Client: The target is a MaoC-like domain-containing protein from Saccharothrix, possibly just one domain of it: MSVPAVGDRLAVVEVETISRERLREFAVVSGDDNPVHLDDEAARRGGLDGVVTHGMLVMAHLGRLVASAGALRSFKVRFTAPTPVGSRVTCGGKVVAVEAGTARLQVTAVREDGVTVARGEAVVEVRA

The starting design is a 79-residue minibinder: SKEKRRKAARELMDALVEPGPSPKEAKEKLKKAMEKFKKAFPGFNPSPPPKPGAPPPFDFKEAFKGAENDPNVITFDLD

A model of the two together, with the target as the first chain:
């Protein structure tokens, strides 16, 4: 029986790089076909270096990470930098509070070059 | 309307976290959840975050202040 404690670390997850084909597929499935996800020149006109990954894809990885710790009761994510196509992203986090059968988690998604692309906070149910 | 928004948020989060037994079912679940979410949150824009022109992110105590009006923050209250 494992009871989480403040300061405990979540498993580190390295996210596979996302191909342009996956972005095209996600645009169809999600309905988010903003050209910054599909066309390098459109992304550059928008001030980016090229095509970037949908924020929702990064959020999904953080969501799976926090849900692995317990049944999800709340989850919020702030996107803080773009994730260029082909980037390697590492997701990790820690327990920051434990109260009455719940744990509050803080998670980050960080690019290989050290830039944080998303930060999240979740409350999960934890079992005794 | 609040209850409709909560249900739409739950459905989307479930589709992202528990996508289902097959890739085809996972895609259909996500597509349906996104359609409902967009209807419940008509101002929702899933575009990428702005280019970082501000200092590095604040600590977590400050990270979500004003979040209800920030297009770079997505919040799911699932219970």

What does the site look like?

Consultant: Binder helices 1 and 2 cover a largely hydrophobic surface that includes target Phe26, Val29, Met56 and Ala60. A binder strand and its flanking residues make backbone hydrogen bonds along the target strand from Arg73 to Phe79, with binder helix 3 resting nearby. Structures and binding effects alike are computed by a model, not measured.

Client: With the start as the working design, what does p.Met13Trp/p.Val17Tyr/p.Asp79Trp do?

Consultant: It ranks worse. In binder helix 1, Met13 lies against target Leu72 and Phe75, and Val17 against target Gly63 and Ala67, while the binder's terminal Asp79 pairs with the backbone of target Arg73. The bulky aromatics may not fit, but the model cannot place this variant reliably, so the cause is uncertain.

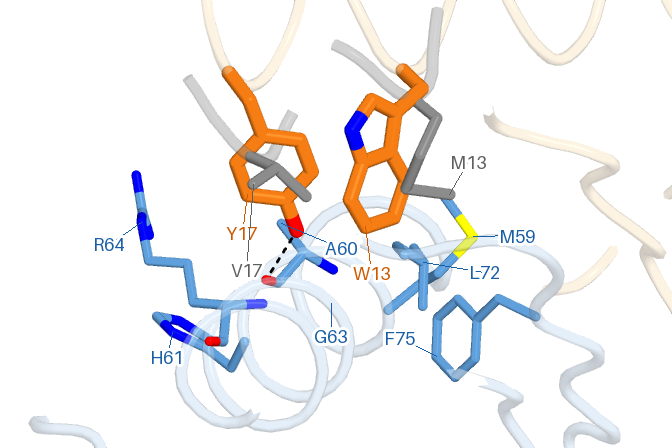
Mutations p.Met13Trp/p.Val17Tyr, with old side chains gray, new ones orange, and target residues including Gly63, Leu72 and Phe75 blue. Here and below, any dashes link polar atoms that lie close in one sampled model; only those that persist from model to model count as bonds in the text.

Client: What about p.Leu30Met/p.Pro48Ile/p.Pro49Ser, in helix 2 and the following loop?

Consultant: The ranking hardly moves, so the working design stays. Binder Met30 keeps target Val29 but loses Phe26, binder Ile48 trades target Val36 for Phe79, and binder Ser49 leaves target Ala81 to graze Val52.

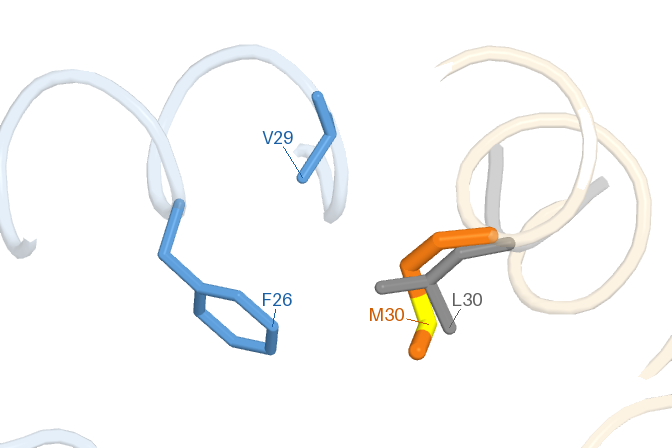
Mutation p.Leu30Met beside target Phe26 and Val29.

Client: And p.Leu12Met/p.Met13Glu/p.Phe76Pro?

Consultant: A large predicted loss, with no dependable pose. The original binder residues all make hydrophobic contacts: Leu12 with target Met56, Met13 with target Leu72 and Phe75, and Phe76 with target Met59. Glutamate would bring charge into that surface, and proline lacks the amide hydrogen used in strand pairing. Either could hurt, but the trial does not separate them.

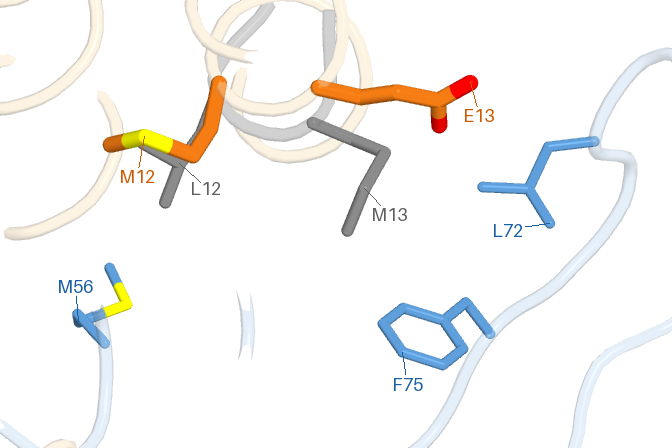
Mutations p.Leu12Met/p.Met13Glu laid onto the earlier pose, with target Met56, Leu72 and Phe75.

Client: How does p.Phe44Tyr/p.Asn72Phe/p.Leu78Gln fare?

Consultant: It ranks about level and is not kept. Binder Tyr44 still lies on target Met56, but binder positions 72 and 78, flanking the strand, lose their backbone bonds to target Phe79 and Arg73. The pose is different, and these contacts do not explain why the ranking holds.

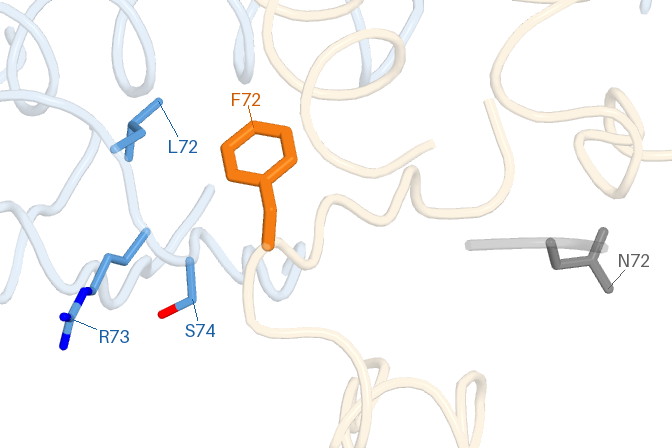
Mutation p.Asn72Phe with target Leu72, Arg73 and Ser74, the old binder laid onto the new pose.

Client: What happens with p.Phe60Gly, in helix 3?

Consultant: There is no clear predicted change. The ring rests on target Gln106, whereas glycine only brushes target Gln106 and Glu121. The ring seems dispensable in this design, though the mutation is not adopted.

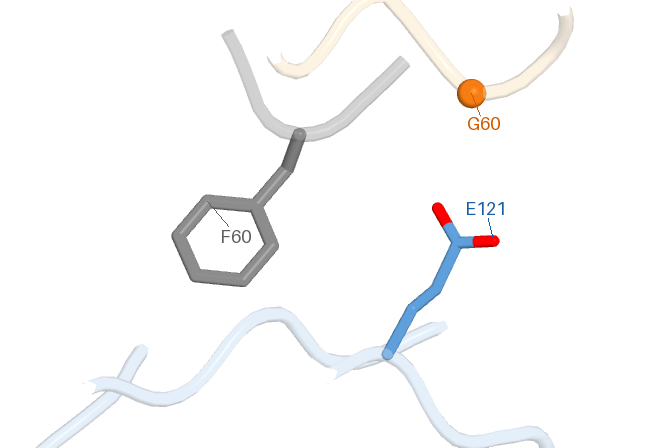
Mutation p.Phe60Gly near target Glu121, overlaid in the new pose.

Client: And p.Lys27Tyr, in helix 2?

Consultant: It ranks much the same, so the start remains the working design. Tyrosine gives up lysine's salt bridge to target Glu25 but still lies against target Glu25 and Val29 in a shifted pose. That charge pair appears optional.

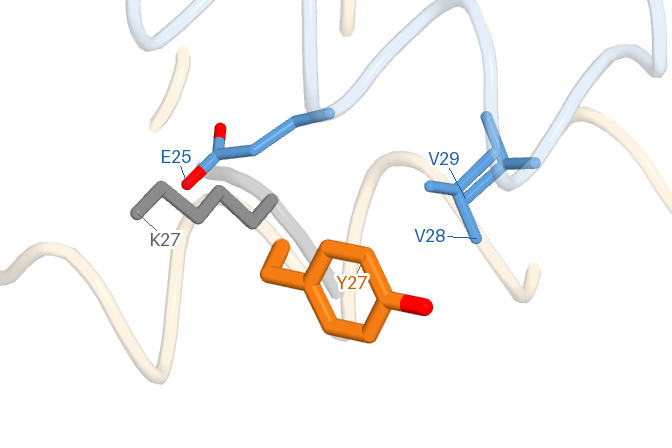
Mutation p.Lys27Tyr with target Glu25, Val28 and Val29, overlaid in the new pose.

Client: What does p.Arg10Glu/p.Met13Phe/p.Leu78Phe do?

Consultant: It gives a large predicted gain and becomes the working design. The pose shifts, and binder Phe13 sits against target Met59, Ala60, Gly63 and Phe75. The small alanine and glycine plausibly leave room for a flat ring. Binder Phe78 keeps leucine's contacts with target Leu72 and Arg73, including the backbone bond, and adds Ser74. Binder Glu10 rests on target Ala67, where arginine only skims target Leu72. The credit belongs to the combination.

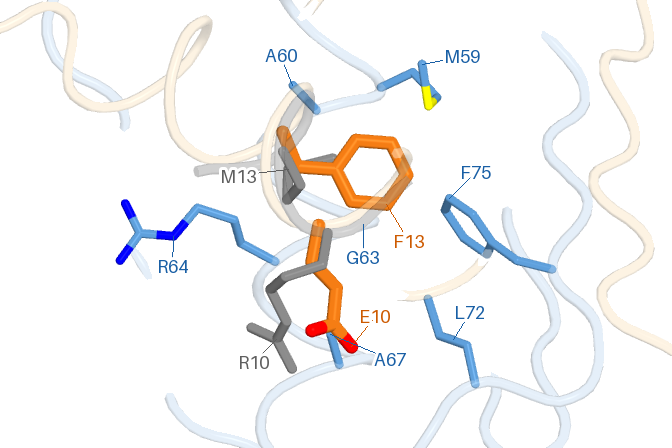
Mutations p.Arg10Glu/p.Met13Phe with target Met59, Ala60, Gly63, Ala67 and Phe75, overlaid in the new pose.

Client: On that background, what about p.Phe58Lys, in the loop before helix 3?

Consultant: The modelled interface improves, and the mutation is carried forward. Ring packing against target Arg119 gives way to a hydrogen bond from the binder's backbone. Binder Phe37 and Phe44 also gain contact with target Met56, and binder Lys38 bonds to the backbone of target Ser30. The benefit may come from the loop settling differently, since lysine's charge shows no partner.

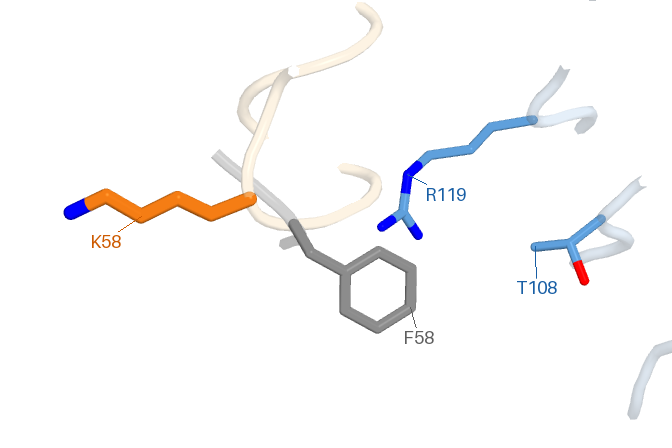
Mutation p.Phe58Lys beside target Thr108 and Arg119.

Client: And p.Ile74Ala, in the strand?

Consultant: The prediction is essentially unchanged, and isoleucine stays. Alanine loses the packing against target Met59 and Phe79 but keeps the backbone bond to target Val77, suggesting that the pairing does not need a large side chain here.

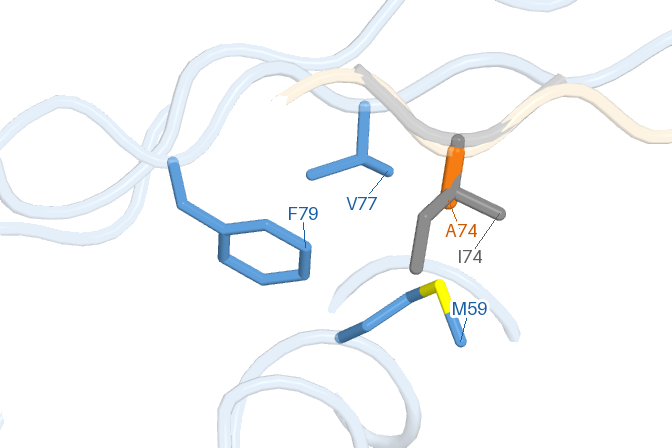
Mutation p.Ile74Ala with target Met59, Val77 and Phe79.

Client: What if it comes as part of p.Pro49Gly/p.Phe60Thr/p.Ile74Ala?

Consultant: That variant is less likely to bind, by the model. Binder Gly49 loses proline's contacts with target Val36 and Val52, and binder Thr60 keeps target Gln106 but loses Val107, Thr108 and Arg119. Binder Ala74 behaves as before. Since it is neutral alone, a looser loop, the smaller residue at 60, or the accumulated loss of packing may be responsible.

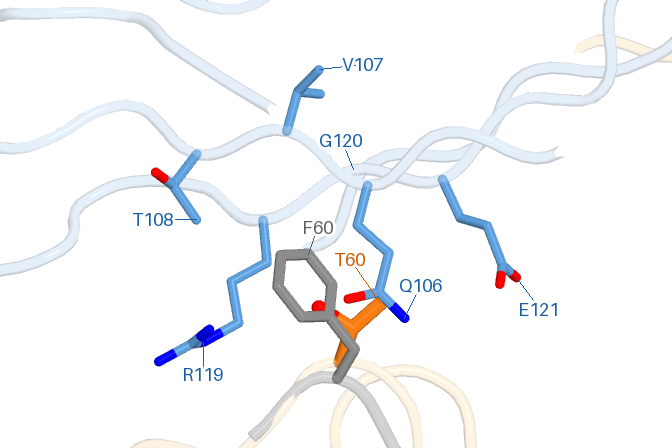
Mutation p.Phe60Thr with target Gln106, Val107, Thr108 and Arg119.

Client: How about p.Ile74Met?

Consultant: It ranks alongside the working design, which stays. Methionine preserves isoleucine's contacts and also reaches target Met56. With alanine tolerated too, this position seems fairly indifferent to nonpolar side-chain size.

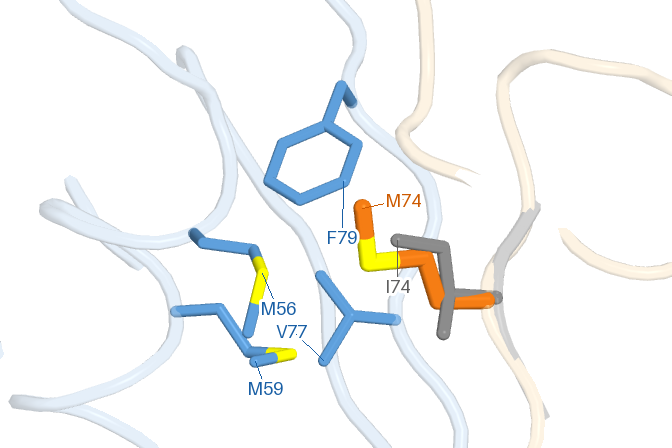
Mutation p.Ile74Met with target Met56, Met59, Val77 and Phe79.

Client: What comes of p.Glu10Asp/p.Pro50Ile/p.Asp70Pro?

Consultant: A predicted loss. The shorter binder Asp10 scarcely reaches target Ala67. In the binder's loops, Ile50 loses proline's seat on target Phe79, Thr80 and Ala81, and Pro70 cannot form aspartate's salt bridge with target Arg78. Any of these could contribute.

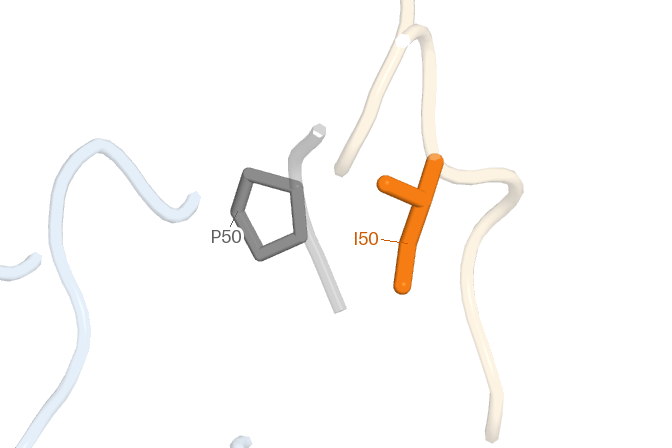
Mutation p.Pro50Ile overlaid in the new pose, with no target residue close enough to draw.

Client: And p.Phe78Arg on its own?

Consultant: The modelled interface deteriorates sharply. Phenylalanine lies against target Leu72, Arg73 and Ser74 and pairs with the Arg73 backbone, while arginine holds no lasting contact. Binder Leu12 and Phe37 also come off target Met56. Placing a positive charge beside target Arg73, in place of a hydrophobic ring, probably unfastens this end of the strand.

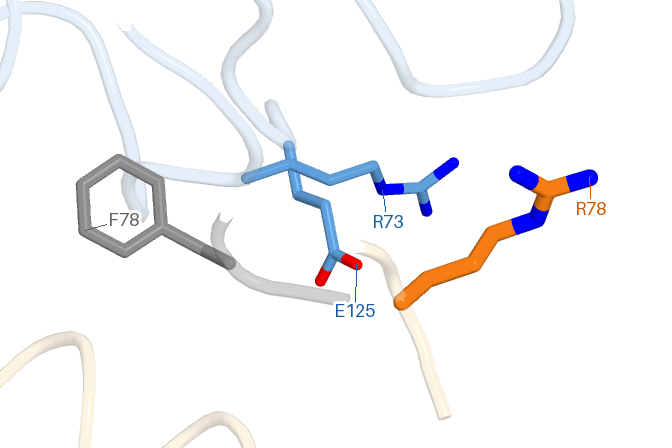
Mutation p.Phe78Arg with target Arg73 and Glu125, overlaid in the new pose.

Client: What does p.Glu18Arg do, just after helix 1?

Consultant: It makes little predicted difference and is not kept. A salt bridge with target Arg64 becomes a meeting of like charges, though the packing persists. A new salt bridge between binder Asp79 and target Arg73 may compensate.

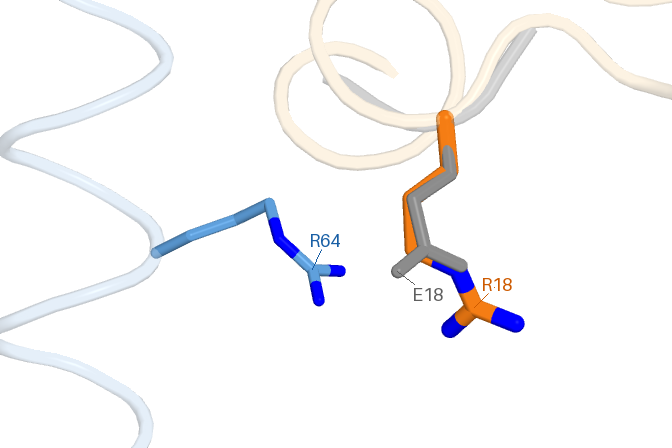
Mutation p.Glu18Arg beside target Arg64.

Client: And p.Arg6Gly/p.Phe13Gly/p.Ala63Ser?

Consultant: It ranks far worse. Binder Gly13 loses the ring's contacts with target Ala60, Gly63, Arg64 and Phe75. Binder Gly6 loses packing on target Ala71 and a hydrogen bond to the target Leu72 backbone. Binder Ser63 keeps its backbone bond to target Arg78 and hydrogen-bonds to target Arg119. The glycines are the likelier cause, as they remove contacts and can destabilize helix 1, but neither is tested alone.

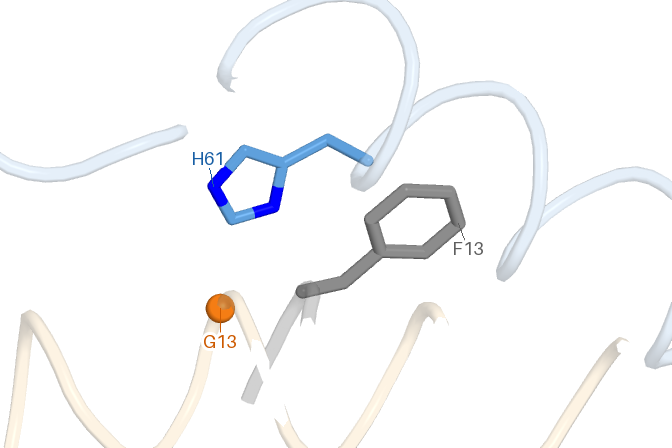
Mutation p.Phe13Gly near target His61, overlaid in the new pose.

Client: How does p.Ala9Leu fare, in helix 1?

Consultant: It is more likely to bind, by the model, and joins the working design. Alanine has no stable target contact, and leucine only grazes target Leu72, which explains little. Binder Phe13 gains target Met59 and binder Leu16 gains target Met56, so the helix may sit better, although some packing along the strand is lost.

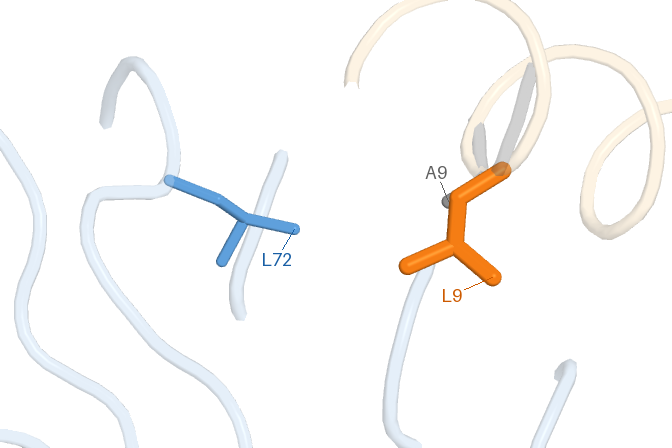
Mutation p.Ala9Leu beside target Leu72.

Client: And p.Glu10Leu, next to it?

Consultant: The ranking holds steady, and glutamate stays. Either residue makes only glancing contact with target Ala67 and Leu72, so the negative charge seems unnecessary in this design.

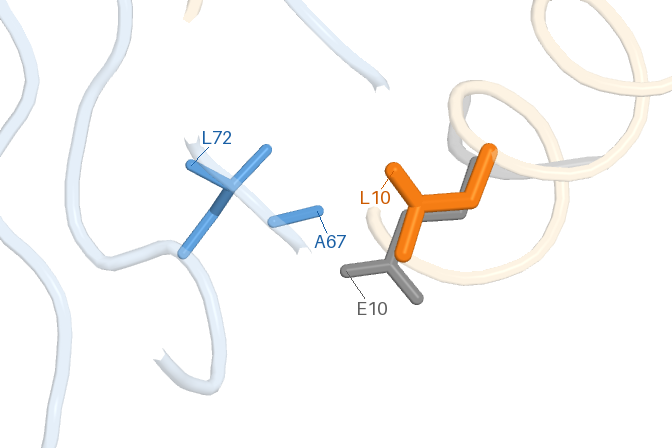
Mutation p.Glu10Leu with target Ala67 and Leu72.

Client: Which design is best overall?

Consultant: The one carrying p.Ala9Leu/p.Arg10Glu/p.Met13Phe/p.Phe58Lys/p.Leu78Phe, which ranks far better than the start and has a confidently predicted interface: SKEKRRKALEELFDALVEPGPSPKEAKEKLKKAMEKFKKAFPGFNPSPPPKPGAPPPKDFKEAFKGAENDPNVITFDFD

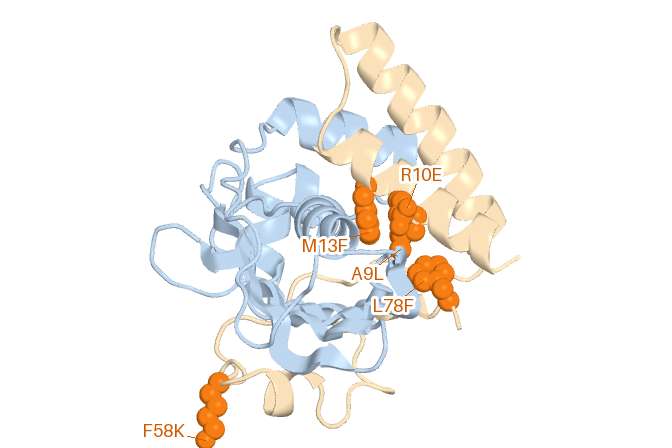
The final complex, with the target pale blue, the binder pale orange, and side chains that differ from the start as orange spheres.

Client: So what does this target want from a binder?

Consultant: The predictions favor a hydrophobic face on binder helix 1, with Phe13 against target Met59, Ala60, Gly63 and Phe75, Leu12 and Leu16 on target Met56, and leucine at position 9. They also favor continuous backbone pairing with the target strand from Arg73 to Phe79, with binder Phe76 on target Met59 and binder Phe78 on target Leu72 and Arg73.

Between those regions, binder position 58 does better with lysine than phenylalanine. The best-ranked design also keeps binder Pro49, Pro50 and Phe60 for packing and Asp70 for its salt bridge to target Arg78, although the case for these rests on combined mutations. Binder position 74 accepts several nonpolar sizes, and the charges at 10, 18 and 27 each appear replaceable in the designs tested.

The clearest thing to avoid is arginine at binder position 78. Less directly, the predictions argue against combinations that put glycine, glutamate or tryptophan at position 13, introduce proline into the strand, or strip packing from several sites at once.